The target is a bacterial four helix bundle protein.

Target sequence: MQDFKKLLVWQKSFDFVSAIYQHTAMYPSEEKYALISQTRRAVISISNNIAEGCGRFTQNDLVHFLQMSLGSANEVENCLLIANSLKYLSDENMNELNDRNTEIRKMMLSLIDKIRKGN

Starting minibinder sequence: SLKKETKDFAEEFEDFKEMAAAFKIFVELFAEKSKELLEELGEDGEDLKDEFESQEKRLKKYLERMKVQIKKMDKQLKKMEKKLQ

A model of the two together, with the target as the first chain:
């Protein structure tokens, strides 16, 4: 049961990487080693930390990696808000990307809650 | 009792094998999805290639550790079953 939910949130987070790469490619080239790099590193960390958790047999280790993924998801949200405020990202695209990021974050929180309640 | 302990361990062993089998499938999916994304991104994703290769290597290392644990659990279960005769 928990393996299915880990797989689903991982797949959503992995698909999200593609969307972040496509949108950040449109940012000014001056941001390549700044906002572009920061946003891309953060979104990759979401999926990679979930993948690390998927290989853990103990629930405490899984929660640890999901918590690290949550931190990365918060960083992605902050990067998207900055890009929007700088006009690199339209309101529509920012909302669409942030909705996906929020969905992933909520799925991870739900999984952590179920693990801590022994589900 | 030794009989109950053996049954409980056998159930734990089956659960671990199921988890390991599911994780093996996940590692294969990771490798497939990584390749697809790198093809989609082309040169823009060149630095991501090293990241995915490193991550896949780590996941495969976890698989090897699971294989070792399975061998240990199999040996232990056979030892417990032999004591029951």
């Amino acid at each position: 049961m928990q393996d299915f939910k880990k797989l689903l949130v991982w797949q959503k987070s992995f698909d999200f990487v593609s969307a972040i790469y496509q949108h950040t490619a449109m940012y000014p080239s001056e941001e390549k080693y700044a906002l572009i790099s920061q946003t891309r590193r953060a979104v990759i960390s979401i999926s990679n930390n979930i993948a690390e958790g998927c290989g853990r047999f103990t629930q405490n280790d899984l929660v640890h990696f999901l918590q690290m993924s949550l931190g990365s998801a918060n960083e992605v949200e902050n990067c998207l808000l900055i890009a929007n405020s700088l006009k690199y990202l339209s309101d529509e695209n920012m909302n669409e990307l942030n909705d996906r990021n929020t969905e992933i974050r909520k799925m991870m929180l739900s999984l952590i809650d179920k693990i801590r309640k022994g589900n | 009792s030794l009989k109950k302990e053996t049954k409980d361990f056998a159930e734990e062993f089956e659960d671990f094998k199921e988890m390991a089998a599911a994780f093996k499938i996940f590692v294969e999916l990771f490798a497939e999805k990584s390749k697809e994304l790198l093809e989609e991104l082309g040169e823009d994703g060149e630095d991501l290639k090293d990241e995915f290769e490193s991550q896949e290597k780590r996941l495969k290392k976890y698989l090897e550790r699971m294989k070792v644990q399975i061998k240990k659990m199999d040996k232990q279960l056979k030892k417990m079953e032999k004591k029951l005769q």

Nothing here is measured in the lab: the structures and the effects on binding are all computational predictions.

Round 1 is F16Y+F23S+L41R+Y62Q, a large predicted regression from the starting binder. In the start, F16 rests on target F57, F23 on target C54 and G55, and L41 on target Y21, while Y62 hydrogen bonds to target E52 and R56. The variant cannot be placed reliably on the target. Losing aromatic rings around target G55 may hurt, but no single mutation can be blamed. The start remains the running best.

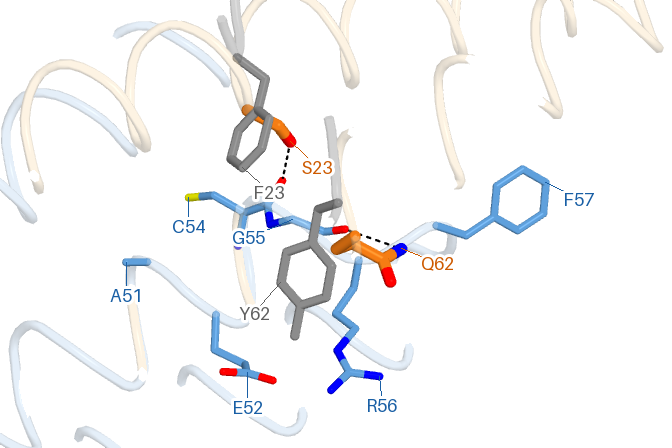
Y62Q and F23S near target E52, C54, G55 and R56, with old side chains gray, new ones orange and target residues blue. In every panel, a dashed line is a polar contact in that particular model; the text goes by what most predictions agree on, which may be fewer bonds.

In round 2, F23N+F30Q+S34M+L41F, predicted engagement with the target fades sharply. F23 had covered target C54 and G55, and F30 had leaned on target W10. Both become polar amides, which are usually poor substitutes for a ring against a nonpolar surface. Positions 34 and 41, beside target F14 and Y21, grow bulkier as well. With no dependable model of the complex, these possible costs cannot be separated.

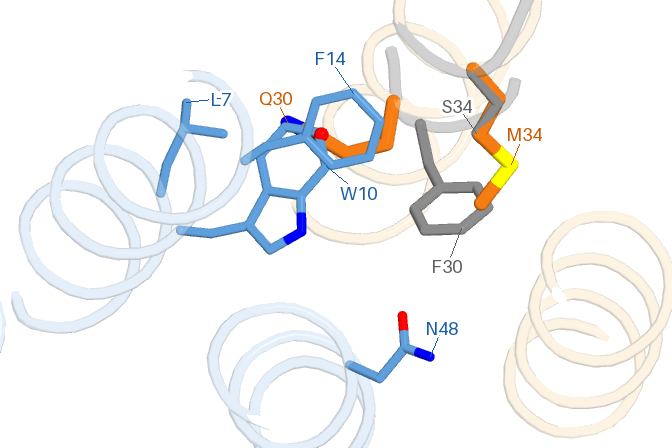
F30Q and S34M overlaid on the earlier design's pose, with target L7, W10, F14 and N48.

Round 3 tries S34I alone, and the computed result is much weaker binding. Serine only grazes target F14, whereas isoleucine packs against it, and binder F52 gains contact with target I44. That sounds favorable, so the contacts do not explain the loss. Added hydrophobic contact is no guarantee of a better design.

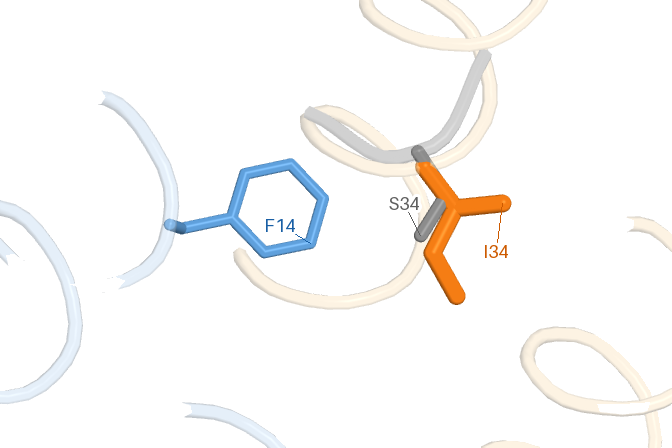
S34I beside target F14.

For round 4, F30Y+R58W+L59P, the predicted strength of binding shrinks greatly. Beforehand, F30 touches target W10, R58 forms a salt bridge with target E52, and L59 sits on target A51. Afterwards there is no credible bound arrangement. Proline is a natural suspect, since it interrupts backbone hydrogen bonding in the binder's second helix, but tryptophan also removes the charge that paired with target E52.

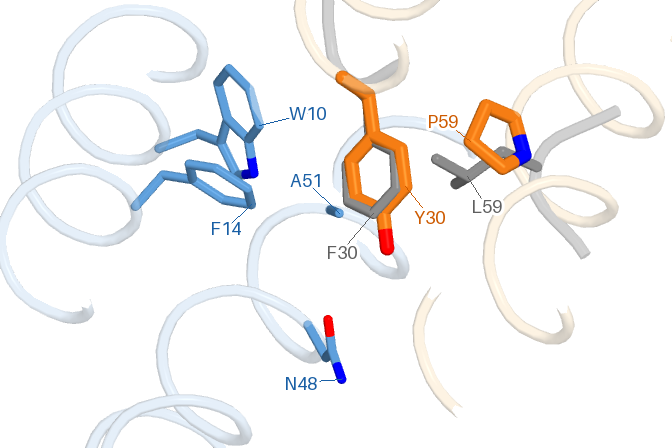
F30Y and L59P with target W10, F14, N48 and A51.

In round 5, F26W+L48M+F52L, the modelled interface binds far worse. F26 had nestled among target L7, W10, A51 and C54, with L48 on target Y21 and I44, and F52 on target F14. Tryptophan may be too large for its site, or leucine too small to replace F52, though the variant's position is too uncertain to tell.

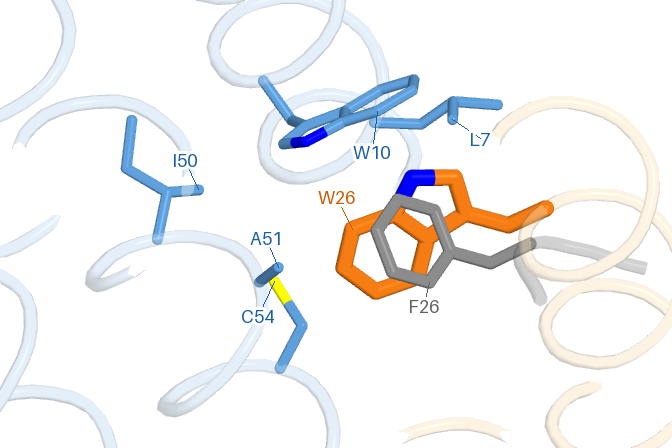
F26W among target L7, W10, I50, A51 and C54.

With Q55L in round 6, the binder is predicted to hold the target more firmly. This glutamine on the second helix lay against target N48 and hydrogen bonded to target E52. Leucine gives up the bond and packs against both residues, while binder M19 slips off target F57. Polar side chains have carbon stems too, and covering those may be worth more here than the hydrogen bond. Q55L becomes the running best.

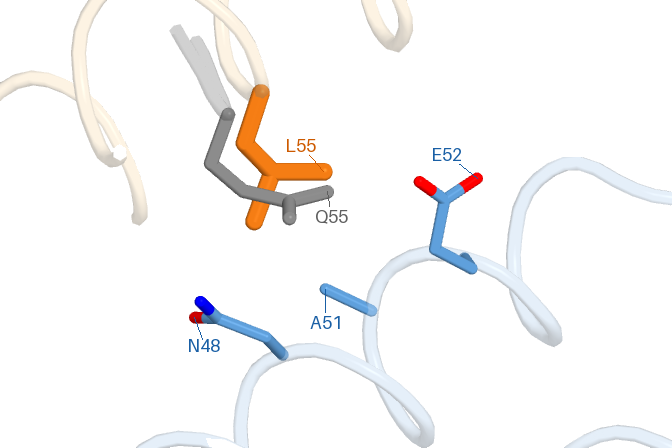
Q55L with target N48, A51 and E52.

Round 7, L55Y, is a steep predicted regression from the running best. Leucine's fit against target N48 and E52 gives way to a complex with no well-defined arrangement. Since both glutamine and leucine are accommodated, the likely problem is the size of the rigid ring. Leucine stays.

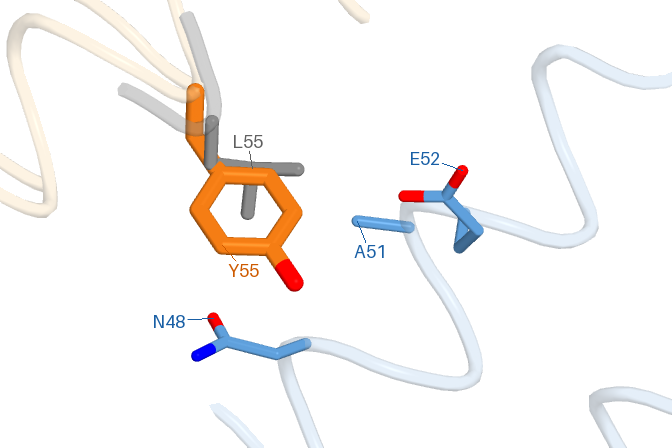
L55Y with target N48, A51 and E52.

In round 8, S34I+D47W+R58K, engagement is expected to fade badly. I34 again presses on target F14. W47 reaches target R41, where aspartate had only brushed target Y21, and K58 preserves the salt bridge to target E52, although binder L55 loses touch with that glutamate. S34I was very costly alone, so it plausibly contributes here.

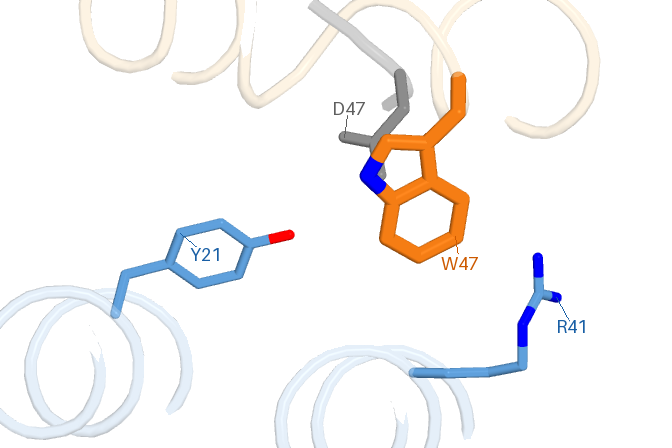
D47W with target Y21 and R41.

Round 9, L29Y+L37N+L41I+L55K, computes as much weaker binding. The replaced leucines all did packing work: L29 on target W10, L37 on target F14, V17 and S18, L41 on target Y21, and L55 on target N48 and E52. No trustworthy complex emerges. Asparagine and lysine are the sharpest chemical departures and may spoil that nonpolar face.

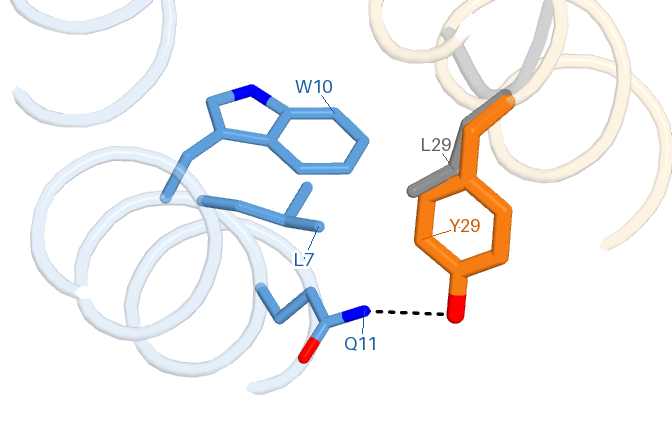
L29Y near target L7, W10 and Q11.

For round 10, M19R+F30H+M66F, the predicted strength of binding grows. M19 had only skimmed target D3, whereas arginine hydrogen bonds to the backbone of target F57, in a loop where backbone groups can be free to take a partner. H30 keeps a flat ring against target W10. F66 covers target G55 and F57 as methionine did, now with an aromatic face, and binder R58 adds packing on target E52. Any of these could help, and all three mutations are carried forward.

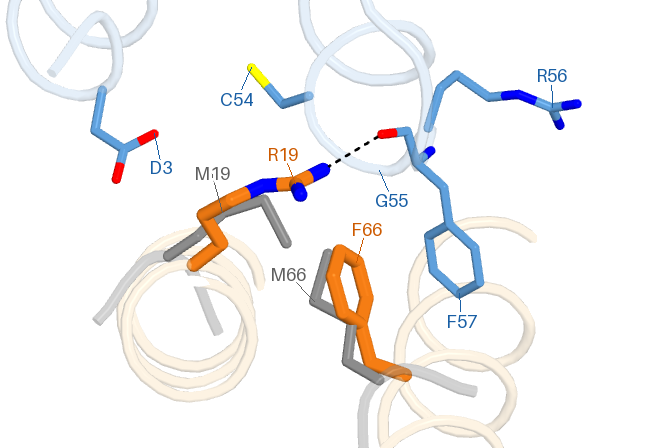
M66F and M19R with target D3, G55, R56 and F57.

In round 11, F26I+D47S+Q69M, the modelled interface binds about the same. I26 keeps target W10 and C54 and trades target A51 for L7. Position 47 has no stable partner before or after, and M69 lies on target F57 as glutamine did. Elsewhere, binder K33 gains a salt bridge to target D15, while binder E18 approaches the similarly charged target D3. The effects may be small or may cancel, and the running best stands.

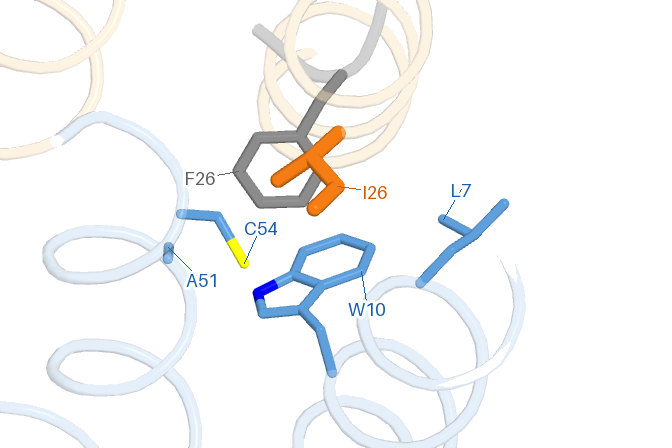
F26I among target L7, W10, A51 and C54.

With F23S+L37R+E51S+Q69H in round 12, the binder is predicted to hold the target far less firmly. Serine removes the ring that covered target C54 and G55, and arginine puts a charge where leucine met target F14 and V17. E51 had only lightly touched target I44 and N48, and Q69 lay on target F57. The variant finds no convincing placement, as with the earlier polar replacements of F23, though none of those came alone.

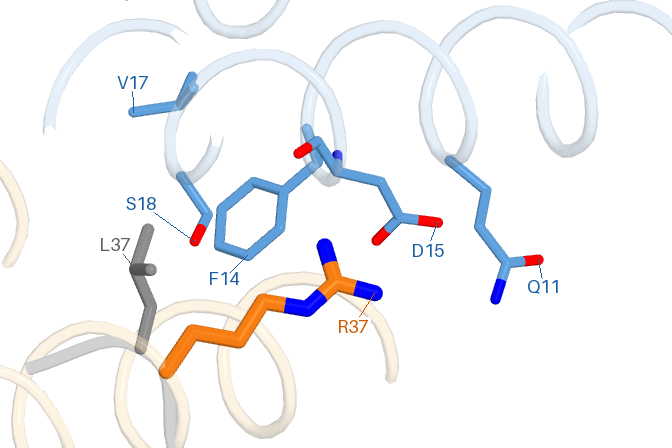
L37R overlaid on the earlier design's pose, with target F14, D15, V17 and S18.

Round 13, S34T, brings essentially no predicted change from the running best. Threonine, like serine, hardly reaches target F14. Binder D44 picks up target Y21, while binder L59 loses target A51. Threonine is branched like isoleucine, so branching alone seems not to explain round 3, and size or the missing hydroxyl fits better. Serine is kept.

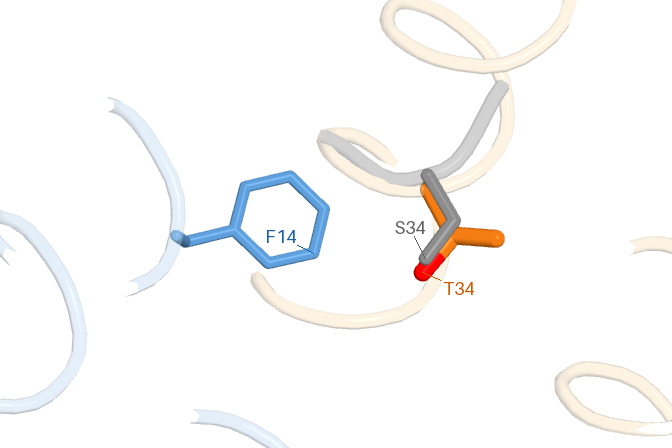
S34T beside target F14.

In round 14, A22V+R58V+Y62K, predicted engagement falls away steeply. V22 adds target F4 to its contact with target D3, but target E52 loses its salt bridge with R58, its hydrogen bond with Y62 and its packing with L55. K62 still touches target G55, yet brings a positive charge close to target R56. Leaving the glutamate unpartnered while adding repulsion is a reasonable explanation.

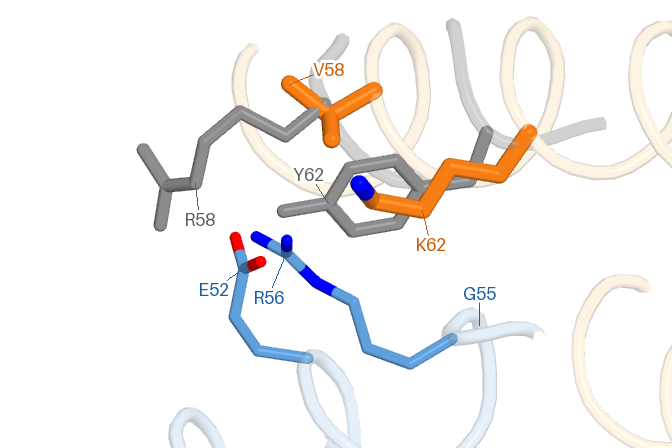
Y62K and R58V with target E52, G55 and R56.

Round 15, A22L+F26L+L37M+L55Q, computes as tighter binding. L22 extends from target D3 to L7, and L26 touches target L7 while retaining W10, A51 and C54. M37 keeps leucine's partners, target F14, V17 and S18. Binder L29 gains target L7 and Q11, and binder H30 gains target F14, suggesting that the first helix settles in better. Q55 keeps target N48 but lets go of E52, and given round 6, that reversal may be a cost the others outweigh. The whole set becomes the running best.

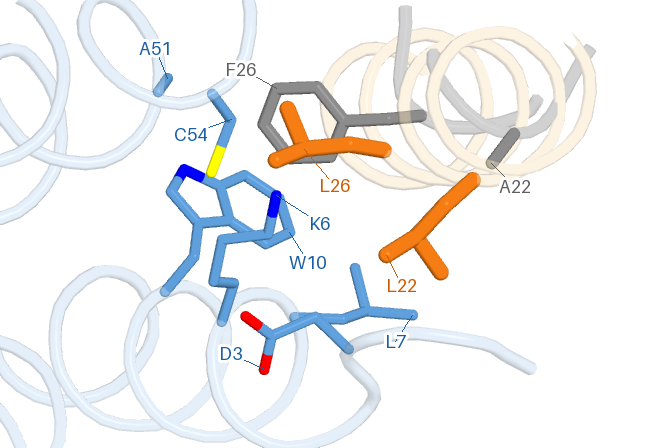
F26L and A22L with target D3, L7, W10, A51 and C54.

For round 16, R19Q+H30F+Y62Q+Q69M, the predicted strength of binding persists at about the same level. Q19 keeps arginine's hydrogen bond to the backbone of target F57 and also bonds to that of R56. F30 matches histidine's contacts with target W10 and F14, and M69 stays on target F57. Q62 exchanges tyrosine's bond to target E52 for one to the backbone of target G55. So Y62Q, also part of round 1, is tolerable in this company. None of these is carried forward.

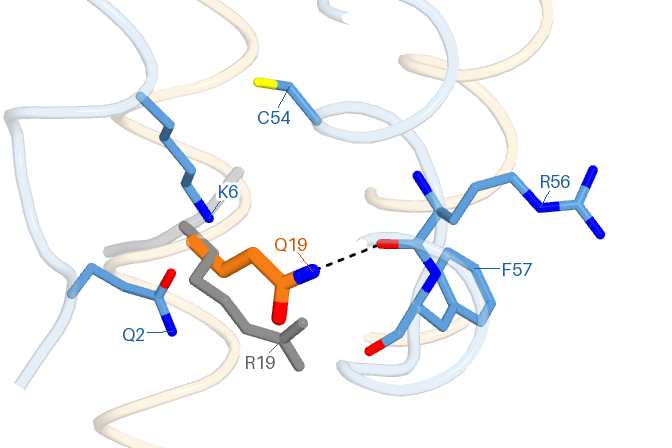
R19Q near target Q2, R56 and F57.

In round 17, S34D, the modelled interface binds far worse. Serine sat at the edge of target F14, and with aspartate the binder has no reliable position on the target. A charge beside that ring is probably costly to shield from water. Together with isoleucine and threonine, this points to a site that prefers something small, polar and neutral.

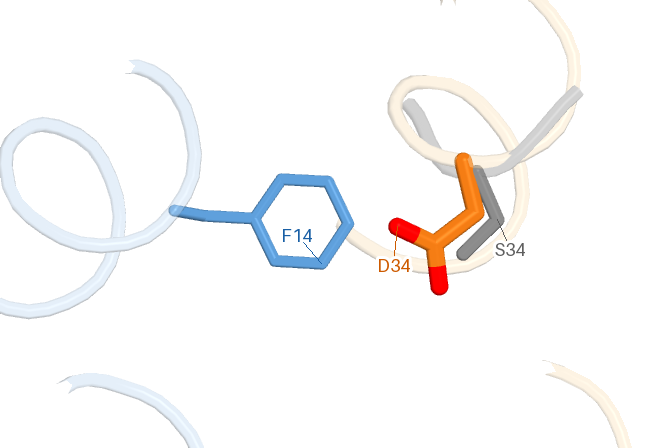
S34D overlaid on the earlier design's pose, beside target F14.

With L26R in round 18, the binder is predicted to hold the target less firmly. Arginine still lies against target L7, A51 and C54, presumably through its carbon stem, but loses target W10. Binder L22 also parts from target L7, and binder E51 loses its hydrogen bond to target N48. A new bond from R19 to the backbone of target R56 apparently does not make up for a charge in this nonpolar site, so leucine stays.

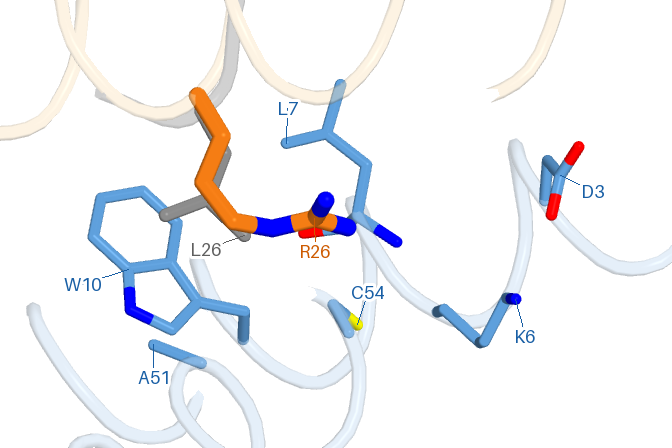
L26R among target L7, W10, A51 and C54.

The best design overall is the one from round 15, which is predicted to bind far better than the start and has a confidently modelled interface. It differs from the start by M19R+A22L+F26L+F30H+L37M+M66F, with position 55 back at glutamine.

Final sequence: SLKKETKDFAEEFEDFKERAALFKILVELHAEKSKEMLEELGEDGEDLKDEFESQEKRLKKYLERFKVQIKKMDKQLKKMEKKLQ

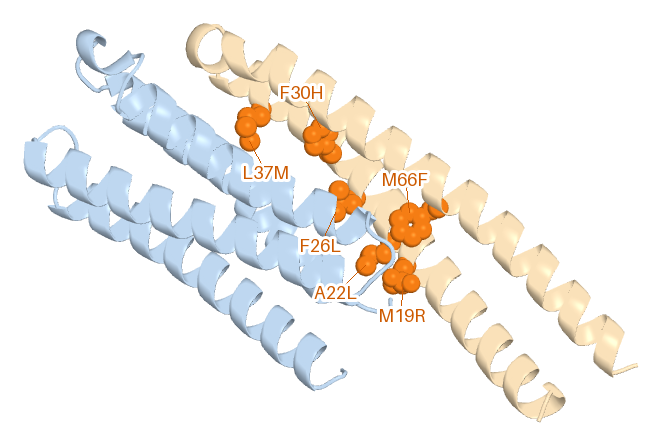
The whole final complex, with the target pale blue, the binder pale orange and side chains that differ from the start as orange spheres.

For this target, the predictions favor a largely nonpolar face on the binder's first helix. That means leucines at 22, 26 and 29 around target L7 and W10, histidine or phenylalanine at 30 against target W10 and F14, leucine or methionine at 37, and leucine at 41 by target Y21. Binder position 34 does best as serine or threonine. Around target C54 to F57, the favored designs have phenylalanines at binder positions 16, 23 and 66, plus arginine or glutamine at 19 to hydrogen bond to the loop backbone.

On the second helix, they keep L48, F52 and L59 for packing, leucine or glutamine at 55, a positive charge at 58 for target E52, and a neutral hydrogen bonding residue at 62. Many of these preferences come from grouped mutations and are tentative. The clearest things to avoid, each predicted to weaken binding on its own, are isoleucine or aspartate at 34, tyrosine at 55 and arginine at 26. The grouped results also argue against polar residues at 23 or 37, proline within the helix, and lysine next to target R56.